# Fitting a minibinder to the helices of a hemerythrin domain protein

A binder for this site faces a problem of mixed chemistry. The target, a hemerythrin HHE cation binding domain-containing protein from Insolitispirillum peregrinum, offers a largely helical surface where leucine, valine and isoleucine lie among acidic and basic side chains. A partner has to cover the oily parts while accommodating the charges beside them.

Target sequence: MPEEKISRLSDGVASFIRLEKQHQELLWLSGEVRLAACDAEEHRFQTHIRDLLRGVRAHFAEEEYVLRLWLDLDLLKGHAQEHRDLLTILQDSIEAAQRTALSWGVRVKVTEVIEHLLLREITEDDPHILDLARKVVDLGR

Starting minibinder, 86 residues: MDEFLDRAFDRVYDMADRVERRTGDPRITRETRRLLSEGLDLYLDFYERAASSSSGRLSPRDRREVARRLGRVYRRLRRLLREARR

This is the structural model for those sequences.
Amino acid sequence: MPEEKISRLSDGVASFIRLEKQHQELLWLSGEVRLAACDAEEHRFQTHIRDLLRGVRAHFAEEEYVLRLWLDLDLLKGHAQEHRDLLTILQDSIEAAQRTALSWGVRVKVTEVIEHLLLREITEDDPHILDLARKVVDLGR
Amino acid sequence: MDEFLDRAFDRVYDMADRVERRTGDPRITRETRRLLSEGLDLYLDFYERAASSSSGRLSPRDRREVARRLGRVYRRLRRLLREARR
Repeated sequence: MPEEKISRLSDGVASFIRLEKQHQELLWLSGEVRLAACDAEEHRFQTHIRDLLRGVRAHFAEEEYVLRLWLDLDLLKGHAQEHRDLLTILQDSIEAAQRTALSWGVRVKVTEVIEHLLLREITEDDPHILDLARKVVDLGR
Repeated sequence: MDEFLDRAFDRVYDMADRVERRTGDPRITRETRRLLSEGLDLYLDFYERAASSSSGRLSPRDRREVARRLGRVYRRLRRLLREARR
């Protein structure tokens, strides 16, 4: 097997491990946002919710890059559109949650919506498509 | 907060969750998430109205508007649920 193909397969496996670690970090962070809102801790809330948006953007971008190496473009385009739509909702929800006029009870409700959307994407939609890509990588080994 | 408003939004949230659990069609998923976002925007808008009032509660007129607008979002989601089950 050519050295370049071996290097790409090794990079692919490392990328899947990194993506999986990112899933756990995002789930943890979304929980921390909710806890900060429940504790009415403004500084923690603002810090964690900003980190969450940044992390989701970075994760989706990296996931799409990795998937582009292994999956059919039509399948990838559909998934990438779902990511863009979700990011729009998340960004709008986070901006809404940052407004100072909102009570902490409302901010908790907003973070519950955010957590719901992320949990579904990270535990259902992303693992499914990553499993397909992982099978392609495994077959090339 | 306003119990009527909270219940109206919770119905939207629960229905959106049900649609997403039933569908593998990305078109239905996209519309469901858009409707959930619309519902959240409406919820926040009415919340701000209630918070700006002297009572901290929605007026009877605003409660009727909540029922109308969030009810419409709910019914559109319910229609998607029926489509997802086919």

All structures and binding outcomes here came from computational prediction, and none was measured in the lab. At the start, the binder's first helix lay against target Lys109, Val113, His116 and Arg120, while its second reached from target Asp85 and Leu117 to the loop around Leu102. A script chose the replacements, which always refer to the binder, and applied them to the running best.

1. The first round, p.Asp10Phe + p.Arg33Val, ranked far below the starting design. Asp10 in helix 1 had formed a salt bridge with target Lys109, while Arg33 in helix 2 had rested on target Leu117 and paired with Glu121 and Asp125. Neither new side chain could form such bridges, which may explain why no reliable complex emerged.

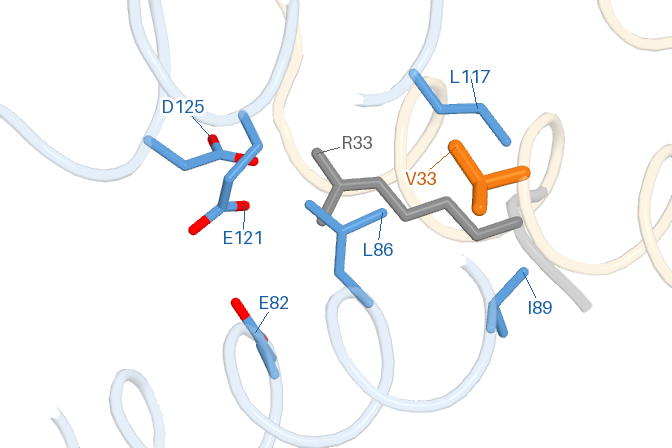
The p.Arg33Val site near target Leu117, Glu121 and Asp125, with the old side chain gray, the new one orange and target residues blue. Only one of the repeated predictions is pictured each time, with dashes for its possible hydrogen bonds; only those that persist from model to model count as bonds in the text.

2. With p.Glu20Asp + p.Arg33Lys + p.Leu36Ala, predicted affinity decreased sharply, and the binder's position became uncertain. Glu20 had hydrogen-bonded to target His116 and leaned on Arg120, while Leu36 had covered target Val113 and Leu117. Every charge was preserved, so lost reach or hydrophobic bulk was a plausible cause.

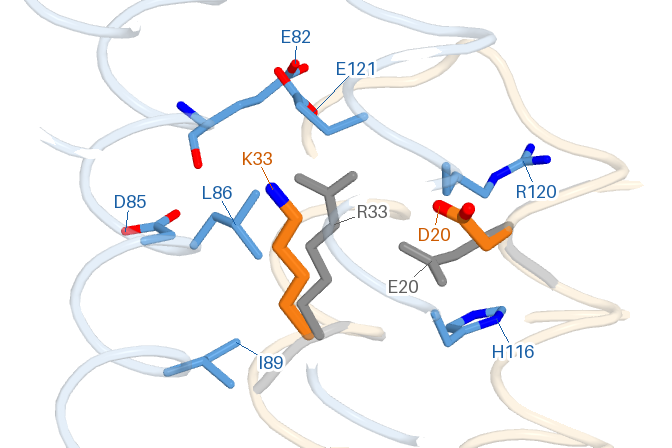
The p.Arg33Lys + p.Glu20Asp sites overlaid on the earlier pose, with target His116, Arg120 and Glu121.

3. The combination p.Tyr13Ile + p.Ala51Glu + p.Val66Ile scored above the start and became the running best. Tyr13 had packed against target Val113 and His116, whereas isoleucine only grazed Glu112 and Val113. Positions 51 and 66, in helices 2 and 3, made no lasting target contact. Several other interactions faded, including binder Glu48's bridge to target Arg99, so the contacts did not explain the gain.

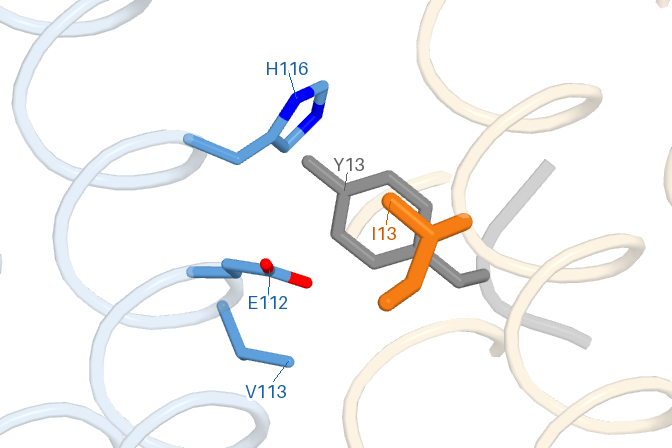
The p.Tyr13Ile site beside target Glu112, Val113 and His116.

4. The calculation strongly disfavored p.Asp17Glu + p.Arg30Leu and gave no dependable pose. Asp17 had touched target His116 and paired with Arg120, and Arg30 had paired with target Asp85. Lengthening one side chain and neutralizing the other may have disturbed bridges on both helices.

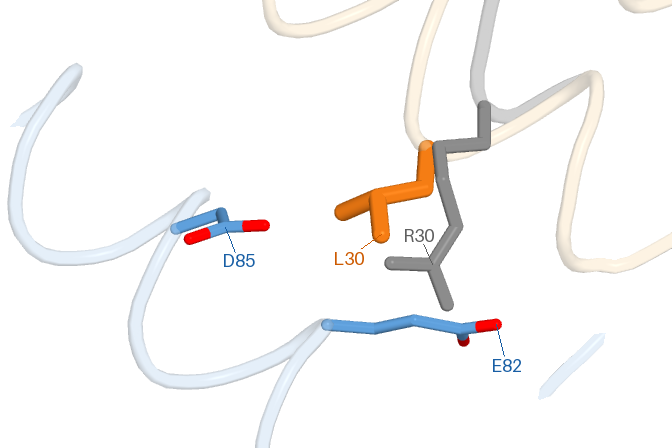
The p.Arg30Leu site with target Glu82 and Asp85.

5. Next came p.Ile13Leu + p.Ala16Leu + p.Arg33Trp, which ranked much lower. Ile13 had only brushed the target, as had Ala16 at target His116. Added bulk at 16 might have crowded the interface, and tryptophan could not reproduce Arg33's salt bridges, but there was no trustworthy complex to inspect.

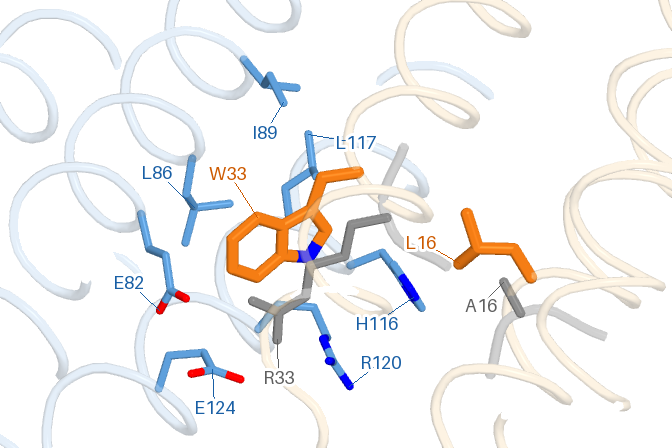
The p.Arg33Trp + p.Ala16Leu sites near target His116, Leu117 and Arg120.

6. The modelled interaction got far weaker with p.Phe9Asp + p.Arg33His, leaving the docking unresolved. Phe9 had packed on target Val113, an unwelcoming neighbor for a carboxylate. Histidine, shorter than arginine and mostly neutral, was also an unlikely substitute opposite target Glu121 and Asp125.

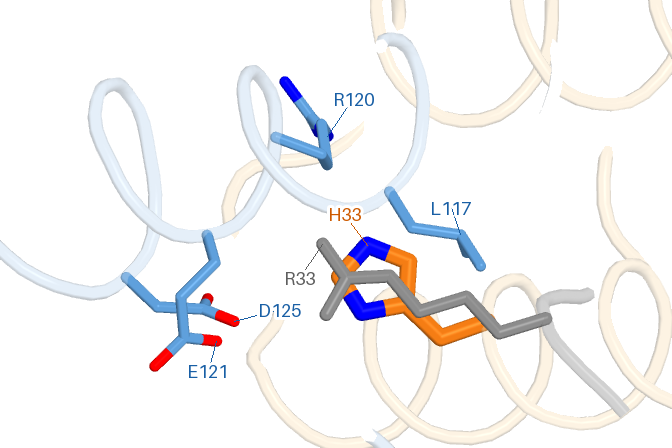
The p.Arg33His site with target Leu117, Arg120, Glu121 and Asp125.

7. The variant p.Asp6Leu + p.Glu20Gln + p.Arg21Thr scored far below the running best. Asp6 had rested against target Lys109, Glu20 had hydrogen-bonded to target His116, and Arg21 had sat near the like-charged target Arg120. Removing that possible repulsion did not rescue the trio, and without a credible pose the cause remained unclear.

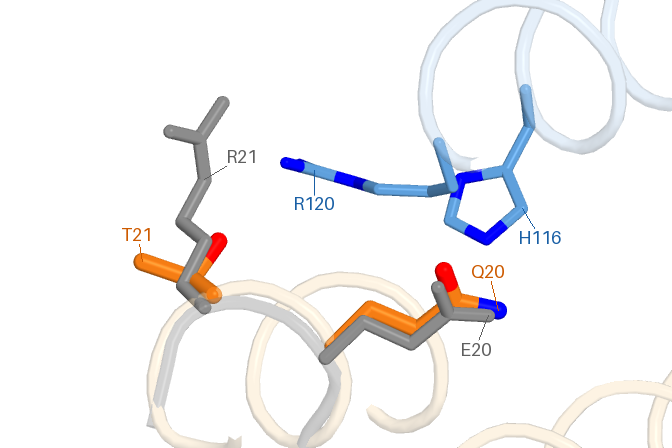
The p.Glu20Gln + p.Arg21Thr sites overlaid on the earlier pose, with target His116 and Arg120.

8. For p.Asp10Ser + p.Glu51Asn, predicted affinity decreased steeply, and no clear binding mode survived. Glu51 had no steady partner on the target, so suspicion fell on Asp10. Its bridge to target Lys109 may have been worth more than the cost of sitting near the acidic Glu112.

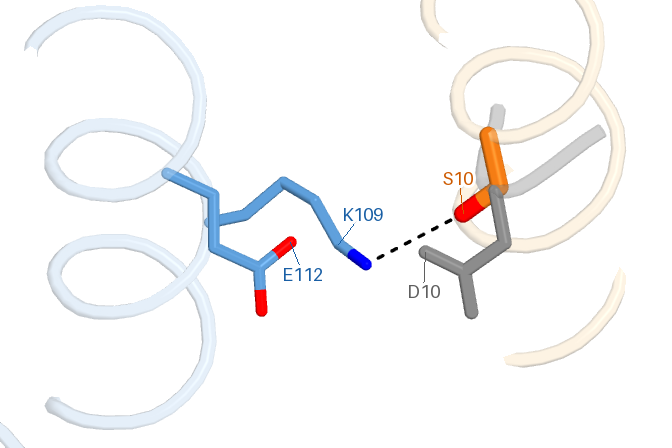
The p.Asp10Ser site with target Lys109 and Glu112.

9. The calculation heavily disfavored p.Asp10Gln + p.Glu20Asp + p.Arg30His and could not place the binder reliably. The original side chains had made polar links to target Lys109, His116 and Asp85, respectively. The replacements stayed polar but altered charge or length, perhaps upsetting several links at once.

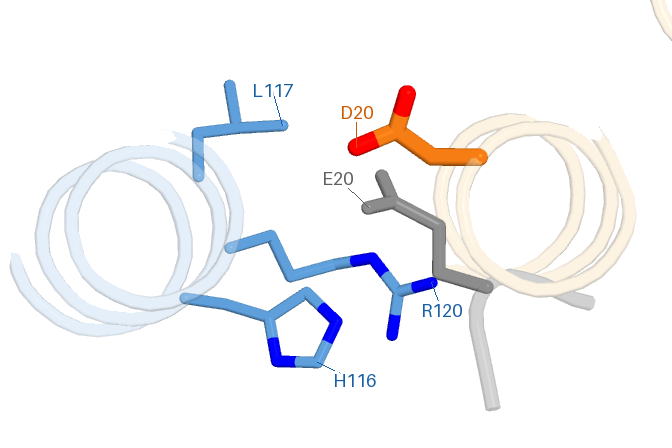
The p.Glu20Asp site near target His116, Leu117 and Arg120.

10. A round with p.Glu20Asp + p.Tyr43Arg ranked far lower, with no settled pose. Tyr43 in helix 2 had lain against target Val106 and Lys109. Arginine would have traded that ring for a positive charge beside the lysine, although the shortened side chain at 20 could also have contributed.

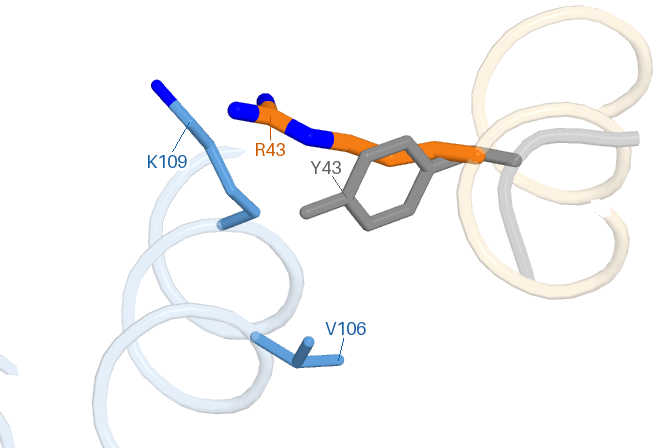
The p.Tyr43Arg site overlaid on the earlier pose, with target Val106 and Lys109.

11. With p.Asp10Glu + p.Arg33Glu + p.Leu44Phe, the modelled interaction got much weaker and its geometry uncertain. Asp10's charge was retained, and Leu44 had only skimmed target Ala96, Val106 and Val110. The likeliest problem was the charge reversal at 33, opposite target Glu121 and Asp125.

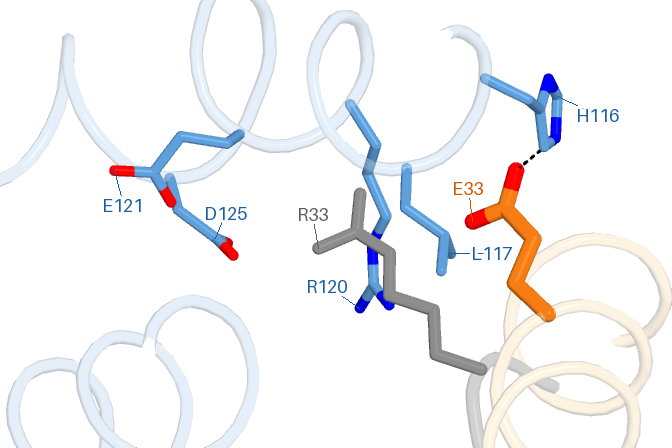
The p.Arg33Glu site with target Leu117, Arg120, Glu121 and Asp125.

12. The pair p.Glu20Thr + p.Tyr43Asp scored well below the running best and yielded no convincing complex. Threonine may have been too short for Glu20's contacts with target His116 and Arg120. Aspartate could in principle attract target Lys109, but it lacked the broad face that Tyr43 had set against target Val106.

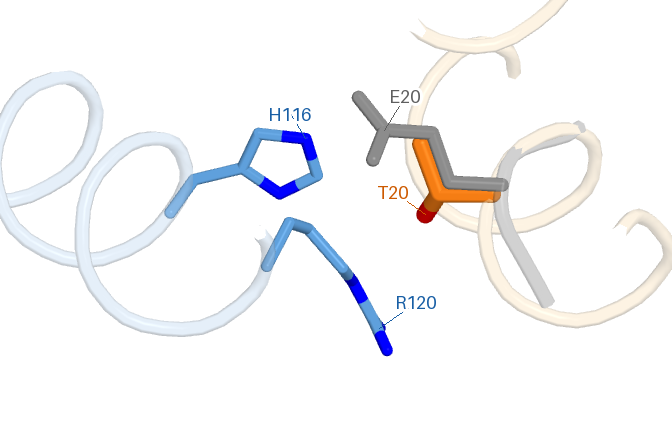
The p.Glu20Thr site overlaid on the earlier pose, with target His116 and Arg120.

13. With p.Asp17Val + p.Glu20Tyr, predicted affinity increased greatly, giving a new running best. Val17 still packed on target His116 but gave up the bridge to Arg120. Tyr20 lost the hydrogen bond to His116, kept the packing on Arg120 and added a backbone hydrogen bond with it. Binder Phe9 and Ile13 gained packing on target Lys109, and Ile13 on Val113. Arg30 switched from target Asp85 to Glu82, and Arg33 also paired with Glu82, leaving Glu121. A less charged helix 1 apparently seated better, though neither replacement could be credited alone.

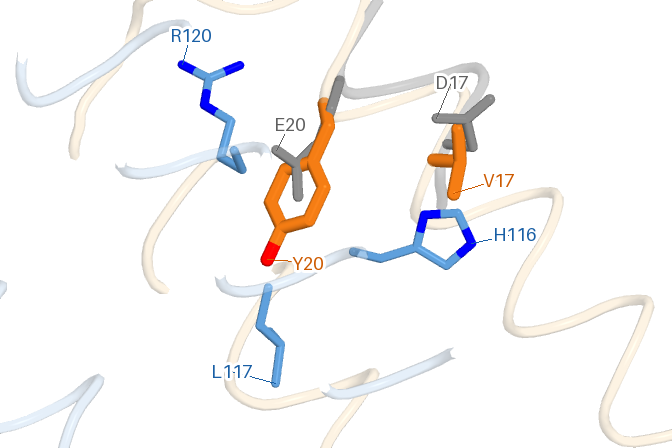
The p.Glu20Tyr + p.Asp17Val sites with target His116, Leu117 and Arg120.

14. The variant p.Asp14Asn + p.Arg49Lys ranked about level with the running best and was not kept. Neither position, in helix 1 or 2, held a steady target contact before or after. Binder Tyr47 lost its hydrogen bond to the backbone of target Ser103 at no evident cost.

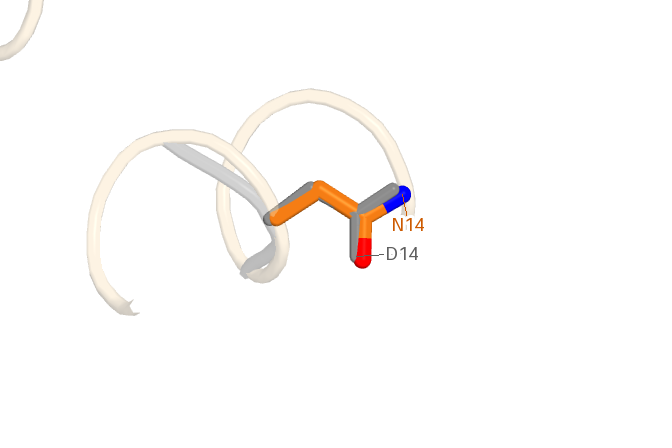
The p.Asp14Asn site, with no target residue close enough to be drawn.

15. The calculation disfavored p.Arg30Tyr + p.Ser37Ala. Arg30's bridge to target Glu82 gave way to a glancing tyrosine contact with Asp85, and Arg33 lost its bridge to Glu82 too. Alanine at 37 packed on target Ile89 as serine had, so the missing charge pairs seemed the better explanation.

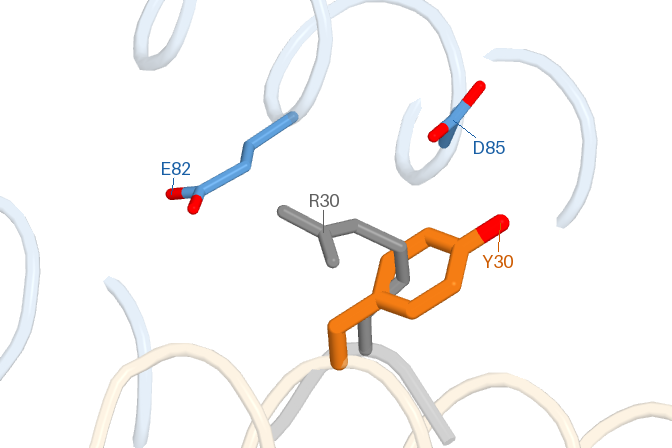
The p.Arg30Tyr site with target Glu82 and Asp85.

16. For p.Ser37Met + p.Tyr47Val, the modelled interaction got far weaker. Methionine maintained the contact with target Ile89. Tyr47 had packed on target Leu102 and Val106 and hydrogen-bonded to Ser103, but valine retained only Val106. Losing that hold on the loop probably mattered, and binder Leu40 and Arg33 also lost contact with target Val110 and Leu86, respectively.

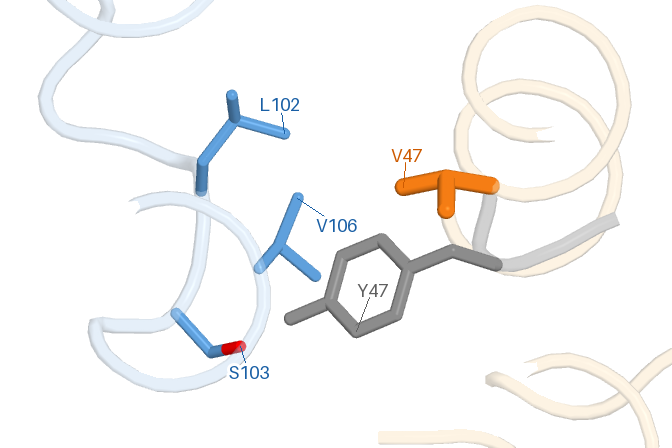
The p.Tyr47Val site with target Leu102, Ser103 and Val106.

17. Predicted affinity decreased drastically with p.Arg33Leu + p.Leu36Gly + p.Leu40Arg, and no reliable pose remained. Arg33 had paired with target Glu82 and lain across Leu86, Ile89 and Leu117, while the two leucines had covered target Val110, Val113 and Leu117. Helix-destabilizing glycine and a charge facing valines probably undermined the hydrophobic center.

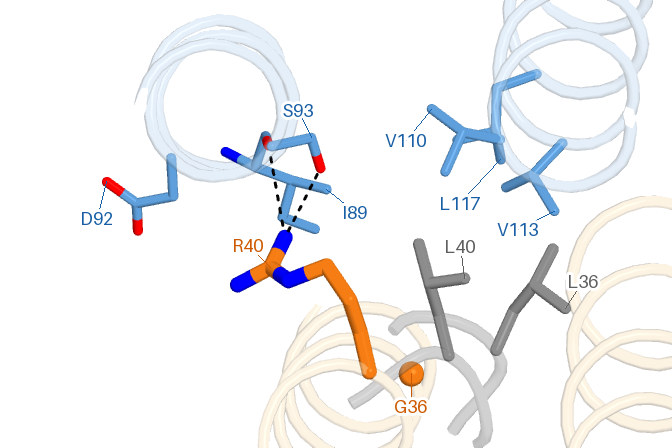
The p.Leu40Arg + p.Leu36Gly sites near target Val110, Val113 and Leu117.

18. The variant p.Leu40Ile + p.Glu48Phe ranked far lower, with its placement in doubt. Isoleucine branches closer to the backbone than leucine and may have fitted target Val110 and Val113 poorly. Phenylalanine could not preserve Glu48's bridge to target Arg99, though round 3 had lost that bridge and still ranked higher.

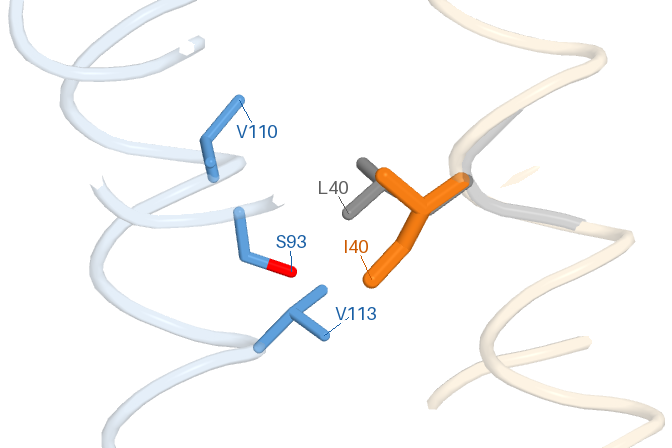
The p.Leu40Ile site overlaid on the earlier pose, with target Ser93, Val110 and Val113.

19. The combination p.Tyr20Gln + p.Pro26Asn + p.Leu40Asn scored below the running best. Gln20 kept both kinds of contact with target Arg120, and position 26 in helix 2 newly brushed target Glu82. Polar Asn40 touched target Val113 but lost Val110. Poorer hydrophobic cover may have outweighed Arg33's restored bridges to target Glu121 and Asp125.

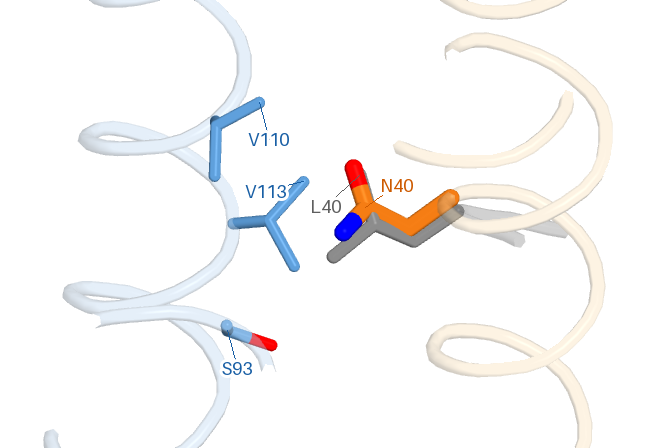
The p.Leu40Asn site with target Ser93, Val110 and Val113.

The overall best was the round 13 design, carrying p.Tyr13Ile + p.Asp17Val + p.Glu20Tyr + p.Ala51Glu + p.Val66Ile. It ranked far above the start, with a confidently predicted interface.

Final sequence: MDEFLDRAFDRVIDMAVRVYRRTGDPRITRETRRLLSEGLDLYLDFYERAESSSSGRLSPRDRREIARRLGRVYRRLRRLLREARR

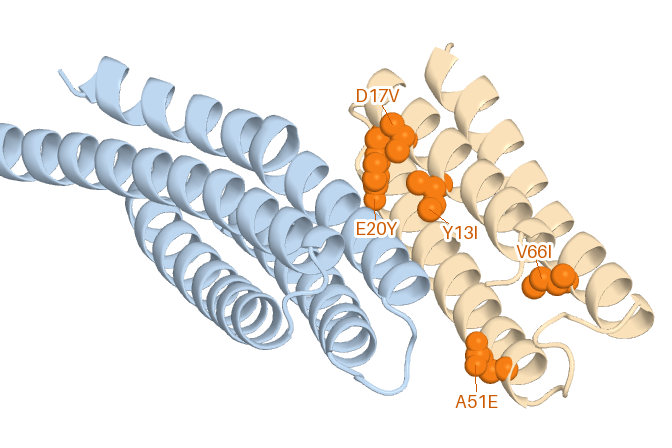
The final complex, with the target pale blue, the binder pale orange and side chains that differ from the start as orange spheres.

Since replacements always came in groups, the lessons for single positions are inferences. The predictions favor a hydrophobic center, with binder Phe9, Ile13, Leu36 and Leu40 gathered around target Val113, and an uncharged Val17 and Tyr20 against target His116 and Arg120. They favor aromatic rings at binder 43 and 47 over target Val106, with Tyr47's hydroxyl reaching Ser103.

At the edges, the predictions favor keeping binder Asp10 opposite target Lys109, and Arg30 and Arg33 near the target's acids. Arginine seems suited to 33 because it offers both a charge and a long stem for packing, and every variant that replaced it ranked far lower. The calculations argue against shrinking binder 36 or 47, putting charge at 9 or 43, and making 40 polar or branched near the backbone.